The target was a thioredoxin from Halobacteriales, possibly a single domain of the protein: MTTAEELDRPVPLDSQTELDDFLANHDRVLVEFYTDGCGICQSMEPVLSGVARSADVAVATMNPRDDPPLVEEYDVRSVPKLLYFEDGDLVDTREDGFVPADDLLELIGE

The starting binder was a nanobody (VHH) of 114 residues: QVQLVESGGGLVQAGGSLRLSCAASGSIISRSDMGWYRQAPGKQRELVAAIASSGRIYYADSVKGRFTLSRDNAKNTVYLQMNSLKPEDTAVYYCNVNGLDTYWGQGTQVTVSS

Computed backbone of the complex, before any changes:
Amino acid sequence: MTTAEELDRPVPLDSQTELDDFLANHDRVLVEFYTDGCGICQSMEPVLSGVARSADVAVATMNPRDDPPLVEEYDVRSVPKLLYFEDGDLVDTREDGFVPADDLLELIGE
Amino acid sequence: QVQLVESGGGLVQAGGSLRLSCAASGSIISRSDMGWYRQAPGKQRELVAAIASSGRIYYADSVKGRFTLSRDNAKNTVYLQMNSLKPEDTAVYYCNVNGLDTYWGQGTQVTVSS
């Protein structure tokens, strides 16, 4: 299922079930919550793509409106929100608007 | 329902200054991230500056040191102070707010003559 091209770029996920599967298949995962029309989220796209290509982390994007309970589960109050997981465990989050590449690499320990 | 109104644009000579405002109606979220974008004719819209709900601020390299972004939560307003303006800054400037819902303003024209 997963190809080198999918590991080169963020993977869109649509539900908690897809997130659970993604976390089960990858040791280090970075998730961005976004919503449609979010300008800062759109500006994050090249940053996330760069990290997906250059770092040993699987990157996913999710619109929590596709699975509304995610909003409460992960305390999503604004977008973008970044969640960093190691071995299925949530390690750290950022809900700080635009996050430049160097800061994002720091979040994931690189 | 949130509405965003940009103001403060206009015509200014190079080296001059303008202050843009983005006023929100309704109960805008003090926890929302806000950003200023600009779009010149024939170009892609680009992020100019952004402020997170935490107060963290980002500036594009092209405007660092010349533009200052601030927020007045009591007035539900974000400001972009633009100093040392250049003709390359000519564009329509848009305000964007990103809570769980995303809002864009209608834009305000900034024209910098040489």

Residues are numbered sequentially along each chain, not by an antibody scheme. The site on the target comprised the loop segments T35–C38, V76–P80 and E95–F98, the loop residue P100, and the helical residues G39, I40, S43, R65, V71 and D103. It thus offered nonpolar patches alongside charged side chains and loop backbone available for hydrogen bonding.

All structures and outcomes described here came from computation, and none was measured at the bench. Each mutant was made from, and compared with, the best design so far, termed the baseline. The first baseline was the starting nanobody, which could not be placed on the target with confidence.

The mutation T102K, in CDR3, was predicted to impair binding. It exchanged a short, branched hydroxyl side chain for a long, positively charged one. Neither version had a reliable pose, so no contact could account for the difference, and the threonine was retained.

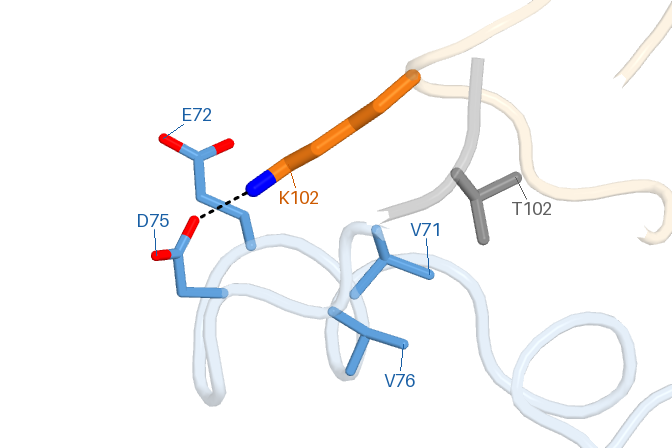
T102K near target V71, E72, D75 and V76, with the old binder laid onto the new pose, the old side chain in gray, the new one in orange and target residues in blue. Only one of the repeated predictions is pictured each time, with dashes for its possible hydrogen bonds; only those that persist from model to model count as bonds in the text.

With N98G, also in CDR3, the modelled interaction became weaker. Glycine removed the amide side chain and would have made the loop more flexible, but the placement was again uncertain both before and after the mutation. The baseline was unchanged.

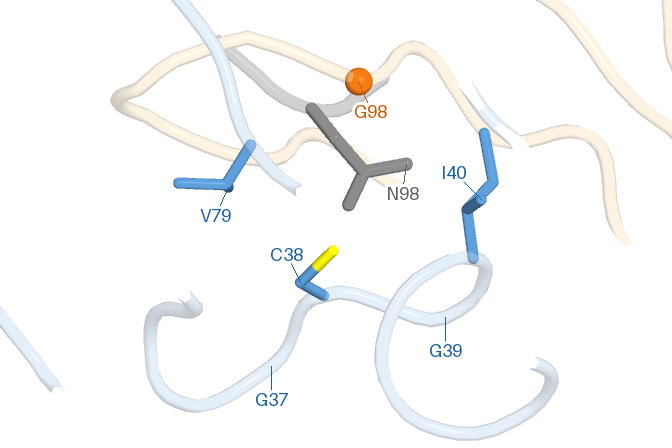
N98G with target G37, C38, G39, I40 and V79.

In CDR1, D33N was predicted to improve binding. The complex now had a well-defined pose, in which binder N33 hydrogen-bonded to target S78 and the backbone of V79 and lay against target G97. Asparagine is nearly the same shape as aspartate, but it is neutral and its side chain can donate hydrogen bonds. It probably suited a surface lined with backbone groups and close to the target's acidic E95 and D96, where a carboxylate would be costly to bury. This mutant became the baseline.

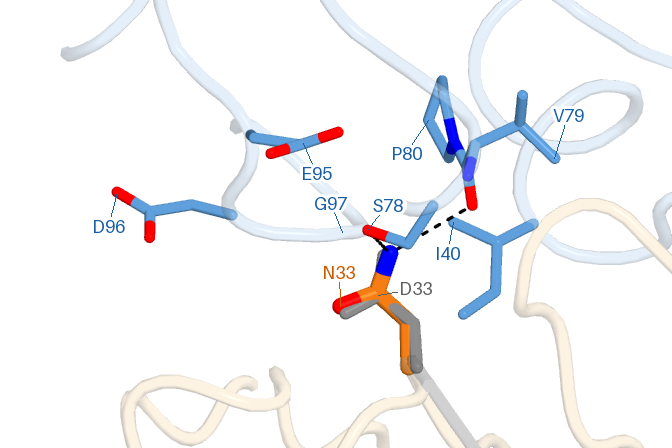
D33N with target I40, S78, V79, P80 and E95–G97.

N98Y produced a large predicted loss. In the baseline, binder N98 rested against target C38 and V79, whereas the tyrosine mutant could no longer be docked reliably. The aromatic ring was probably too large for the space between these residues. Together with the glycine result, this suggested that the position needed a side chain of modest size, and the asparagine was kept.

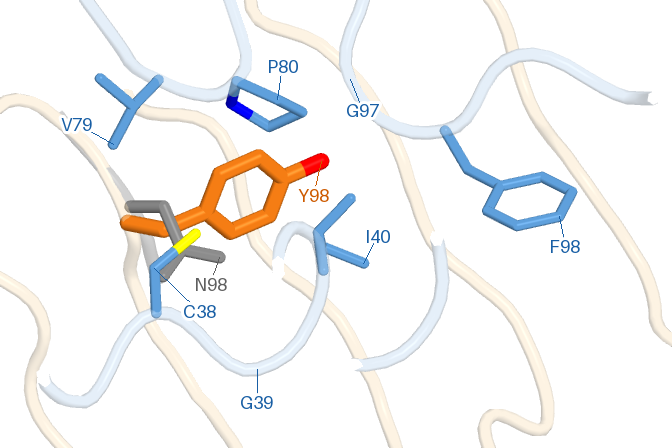
N98Y with target C38–I40, V79, P80, G97 and F98.

The paired CDR1 mutations R31I and M34V were predicted to strengthen binding greatly. Binder residue 31 only grazed target S78, and residue 34 only grazed target I40, both before and after the change. The new contact lay elsewhere, in a hydrogen bond from the backbone of binder L100 to target R65. The local contacts therefore did not explain the gain. The two β-branched residues may have altered how CDR1 was held, but neither could be credited alone. Both were carried into the baseline.

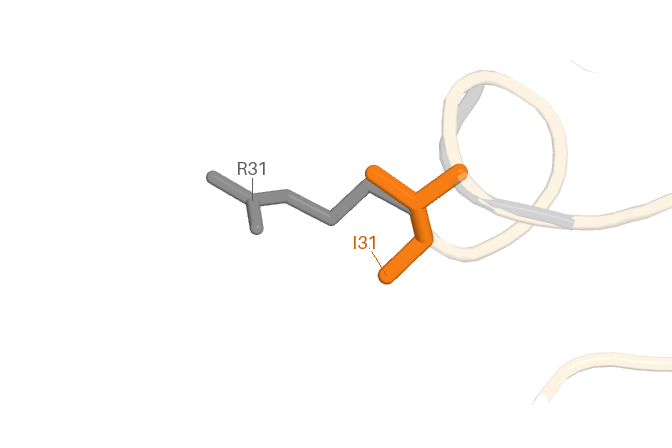
R31I, with no target residue close enough to be drawn.

G99L, in CDR3, was predicted to be very harmful. Leucine preserved the backbone-to-backbone hydrogen bond that the glycine had made with target V79, and the neighbouring binder L100 even gained contact with target V71. These contacts gave no reason for the loss, although a branched, nonpolar side chain may have been poorly accommodated at this point in the loop. The mutation was discarded.

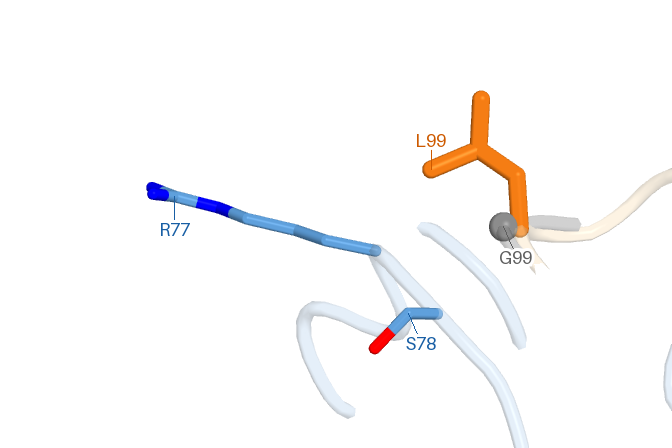
G99L with target R77 and S78.

Under N98R the modelled interaction became much weaker. Binder N98 had been packed against target C38, and with arginine in its place the pose became uncertain. As with tyrosine, crowding was a plausible cause, here compounded by the cost of burying a charge. Asparagine remained at this position.

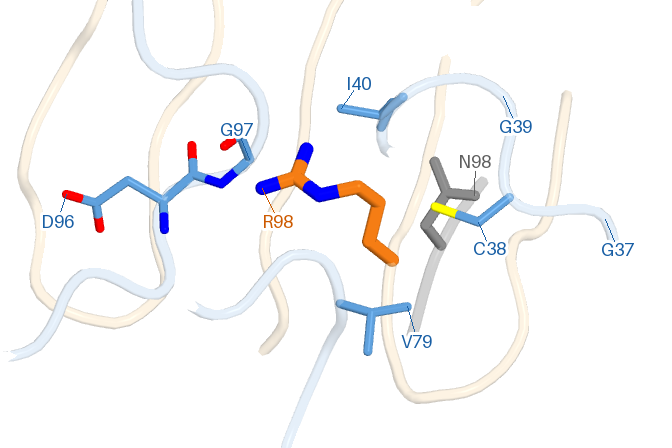
N98R with target G37–I40, V79, D96 and G97.

The CDR2 mutation A52G gave a large predicted gain. The alanine had pressed against target D96, while the glycine made only slight contact with E95, D96 and G97. Its neighbours, however, became better connected. Binder S53 gained a hydrogen bond to target S78 and a backbone-to-backbone bond with E95, and binder N33 reached the backbone of target P80, although binder L47 lost contact with target S43. Removing the methyl group apparently let CDR2 settle closer to the target backbone. The mutant was adopted as the baseline, which now carried R31I, D33N, M34V and A52G.

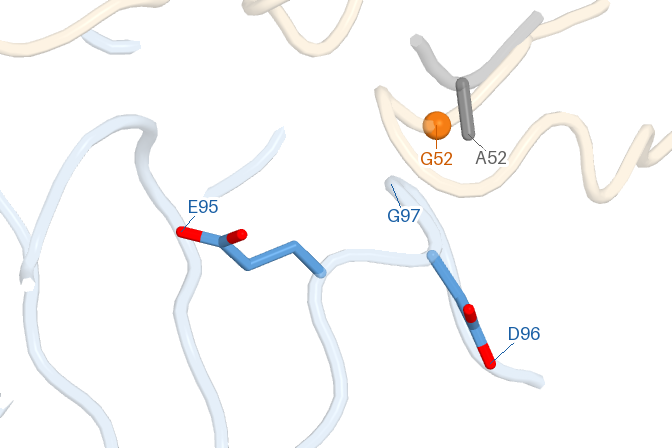
A52G with target E95, D96 and G97.

Further along CDR2, R56Q was predicted to be harmless, with no clear benefit. Glutamine kept the arginine's packing against target D96 but gave up its salt bridge with target D103, while binder G52 gained a backbone-to-backbone hydrogen bond with D96. Either the salt bridge contributed little, as is common for ion pairs exposed to water, or the new bond compensated for it. The baseline kept its arginine.

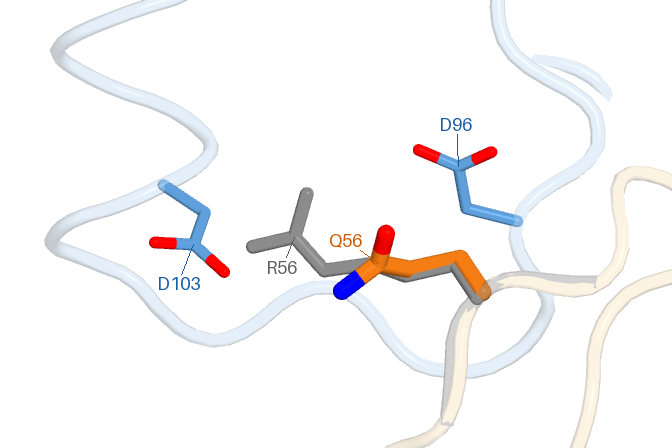
R56Q with target D96 and D103.

S54N, in the same loop, was predicted to weaken binding. The serine had hydrogen-bonded to the backbone of target E95, including through its own backbone, and had both bonded to and packed against target D96. Asparagine retained only the D96 contacts. In addition, binder S53 lost its backbone-to-backbone bond with E95, and binder L100 lost contact with target V71. The larger amide probably disturbed a close fit that the short hydroxyl side chain had allowed, and it was not kept.

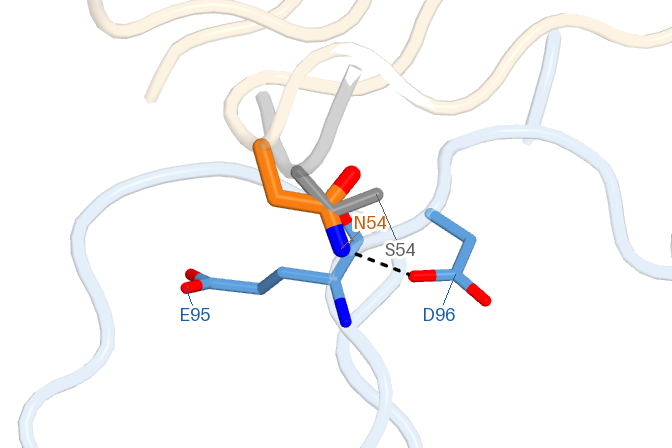
S54N with target E95 and D96.

Combining I31R with N33T in CDR1 led to a predicted loss. Binder residue 31 remained at the fringe of target R77 and S78 whether it was isoleucine or arginine. Threonine at 33 kept the hydrogen bond to the backbone of target V79 and the contact with G97, and it packed against I40 in place of V79. It lacked the asparagine's bonds to target S78 and the P80 backbone, although binder S53 gained one to target E95. The reduced bonding at 33 was a plausible cause, but could not be separated from the return of arginine at 31. Neither mutation was retained.

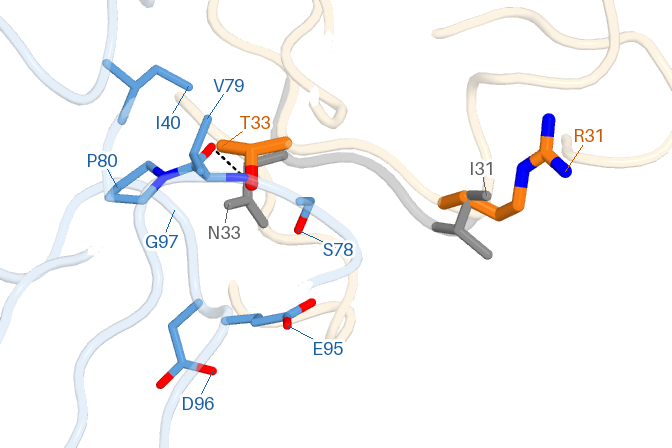
N33T and I31R with target I40, S78, V79, P80 and E95–G97.

G52I in CDR2, together with D101N in CDR3, was predicted to impair binding severely. In the baseline, binder G52 skimmed target E95–G97 and binder D101 formed a salt bridge with target R65, whereas the mutant had no dependable pose. Since even alanine had been less favourable than glycine at 52, isoleucine may well have obstructed the approach of CDR2. Neutralising D101 could also have contributed, and the two effects were not resolved. The baseline stood.

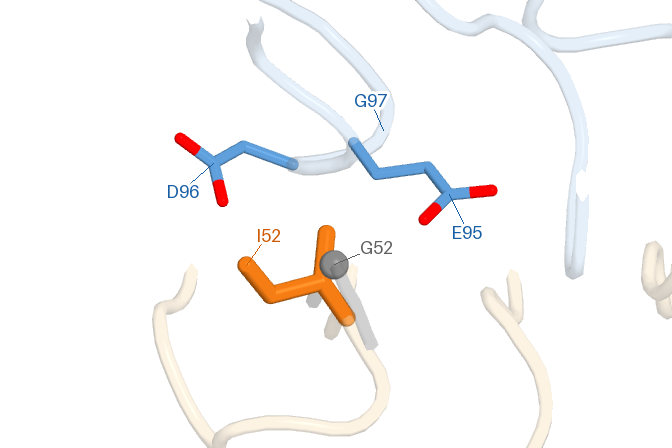
G52I with target E95, D96 and G97.

For the single mutation N33I, the modelled interaction was far weaker. Isoleucine packed broadly against target S78, V79 and E95–G97, but made none of the asparagine's hydrogen bonds. Binder Y37, in the framework, also lost its bonds to target S43 and the G39 backbone, and binder S54 lost its backbone-to-backbone bond with target E95. New contacts from binder L47, S53 and S54 did not make up for this. The result suggested that this pocket needed a polar partner for its backbone groups more than it needed nonpolar bulk, and N33 was kept.

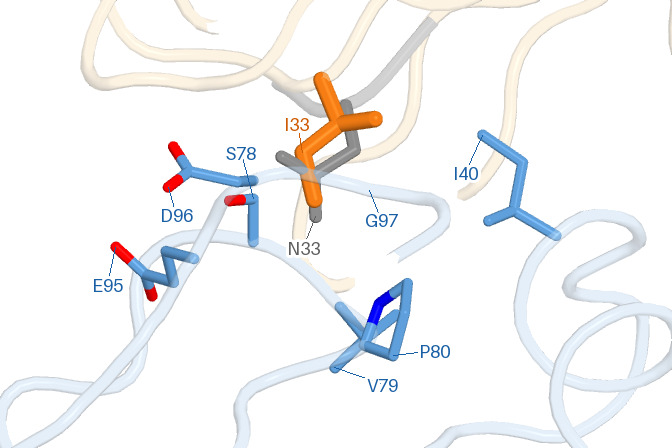
N33I with target I40, S78, V79, P80 and E95–G97.

At the end of CDR1, G35L brought a large predicted loss. The glycine had made only marginal contact with target I40, and the leucine mutant could not be positioned with confidence. That marginal contact may have concealed a real constraint, with the absence of a side chain leaving room for target I40 or for the binder's own neighbouring residues. The mutation was rejected.

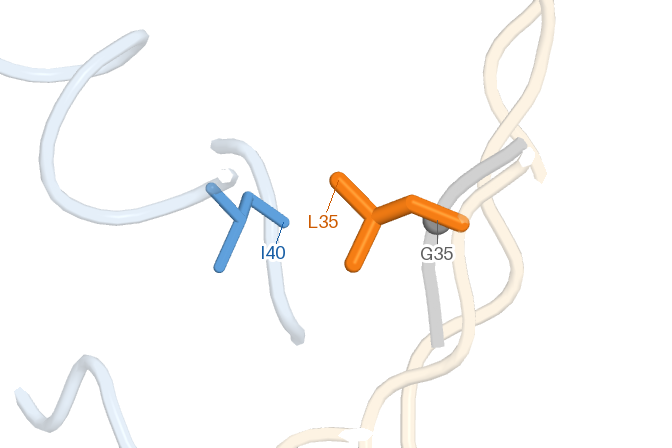
G35L with target I40.

G99N left predicted binding essentially unchanged. The backbone-to-backbone hydrogen bond with target V79 persisted, while the backbone of binder L100 lost its bond to target T35. Position 99 could therefore accept a side chain. Asparagine may have succeeded where leucine had not because it is polar and more readily adopts backbone conformations typical of glycine. With no clear gain, glycine stayed in the baseline.

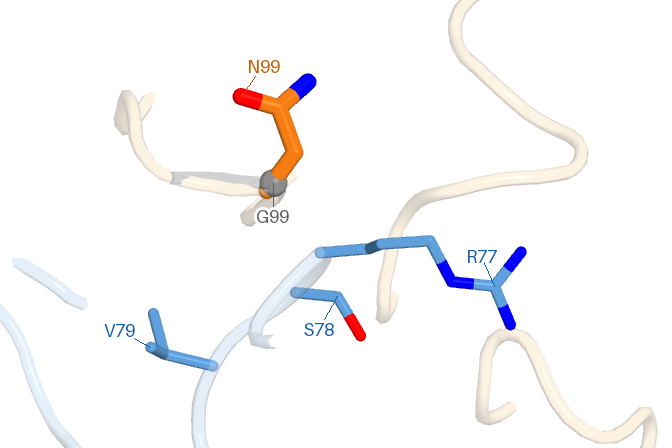
G99N with target R77, S78 and V79.

The double mutant carrying N33G in CDR1 and A50G in CDR2 was predicted to weaken binding. Glycine at 33 only brushed target I40 and S78, forfeiting the asparagine's hydrogen bonds and packing. At 50, the alanine's light contact with target I40 and F98 gave way to no consistent contact. Binder S53 gained a hydrogen bond to target E95. The loss was consistent with the other substitutions of N33, but the share due to A50G was unknown, and neither mutation was carried forward.

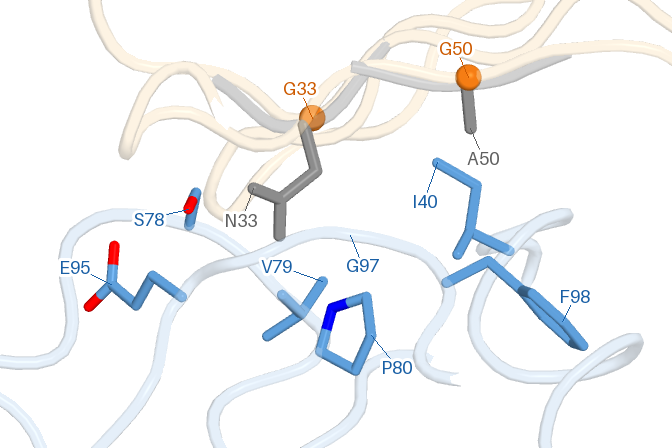
N33G and A50G with target I40, S78, V79, P80, E95, G97 and F98.

S54K in CDR2 and L100D in CDR3 were together predicted to be strongly harmful. Lysine stayed in contact with target D96 but lost the serine's bonds to the E95 backbone. Aspartate kept the backbone bonds of binder residue 100 with target R65 and R77, but lost the one to T35 and the leucine's packing against V71 and V76. Binder N33 also lost its bond to target P80, and binder S53 its bond to S78 and its backbone pairing with E95, despite new contacts from N33, L47 and S53. Although each new charge lay near an opposite one on the target, this apparently could not replace close backbone pairing and nonpolar packing. The loss could not be assigned to either mutation alone, and both were discarded.

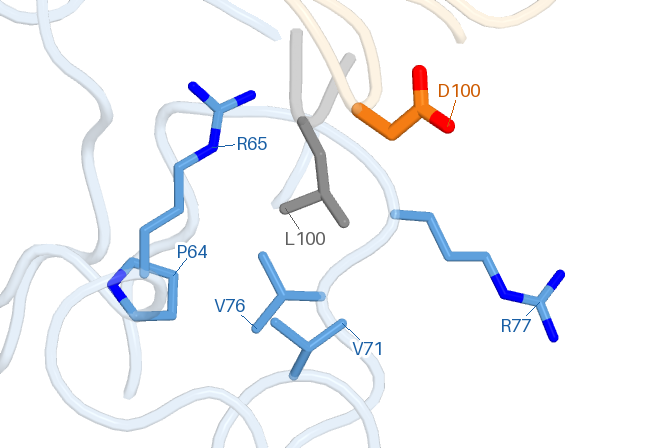
L100D with target P64, R65, V71, V76 and R77.

The best design overall carried R31I, D33N, M34V and A52G. It had a confidently modelled interface and was predicted to bind far more strongly than the starting nanobody. Its sequence was: QVQLVESGGGLVQAGGSLRLSCAASGSIISISNVGWYRQAPGKQRELVAAIGSSGRIYYADSVKGRFTLSRDNAKNTVYLQMNSLKPEDTAVYYCNVNGLDTYWGQGTQVTVSS

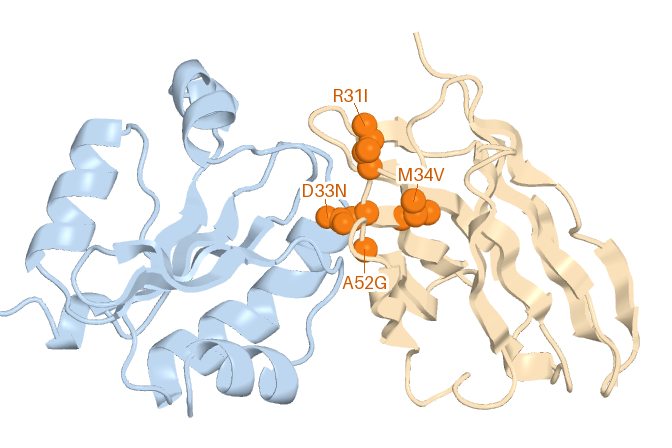
The whole final complex, with the target in pale blue, the binder in pale orange and the side chains that differ from the start as orange spheres.

Taken together, the predictions favoured a binder that approached the target's loops closely and satisfied their backbone groups. At binder position 33 they favoured a neutral amide, bonded to target S78, V79 and P80, over an acidic or a nonpolar side chain. In CDR2 they favoured glycine at 52 and serine at 54, with S53 and S54 bonded to the target's E95 backbone. Glycine at 35, asparagine at 98 and threonine at 102 were preferred to the alternatives tried, and I31 and V34 were favoured as a pair.

In the final model, binder G99 and L100 paired with the backbone of target V79 and R77, the L100 side chain covered V71 and V76, and binder D101 formed a salt bridge with target R65. This pointed to a nonpolar residue at 100 and an acidic one at 101, although neither was varied alone. Binder Y37, N96 and W104 bonded to the target backbone across G37–I40, while binder L47 and Y58 packed against target F98, but none of these was mutated. Glutamine at 56 and asparagine at 99 were tolerated. The predictions argued against bulky residues at 35, 52 and 98, against leucine at 99, and against trading backbone hydrogen bonds for extra packing or apparently complementary charge.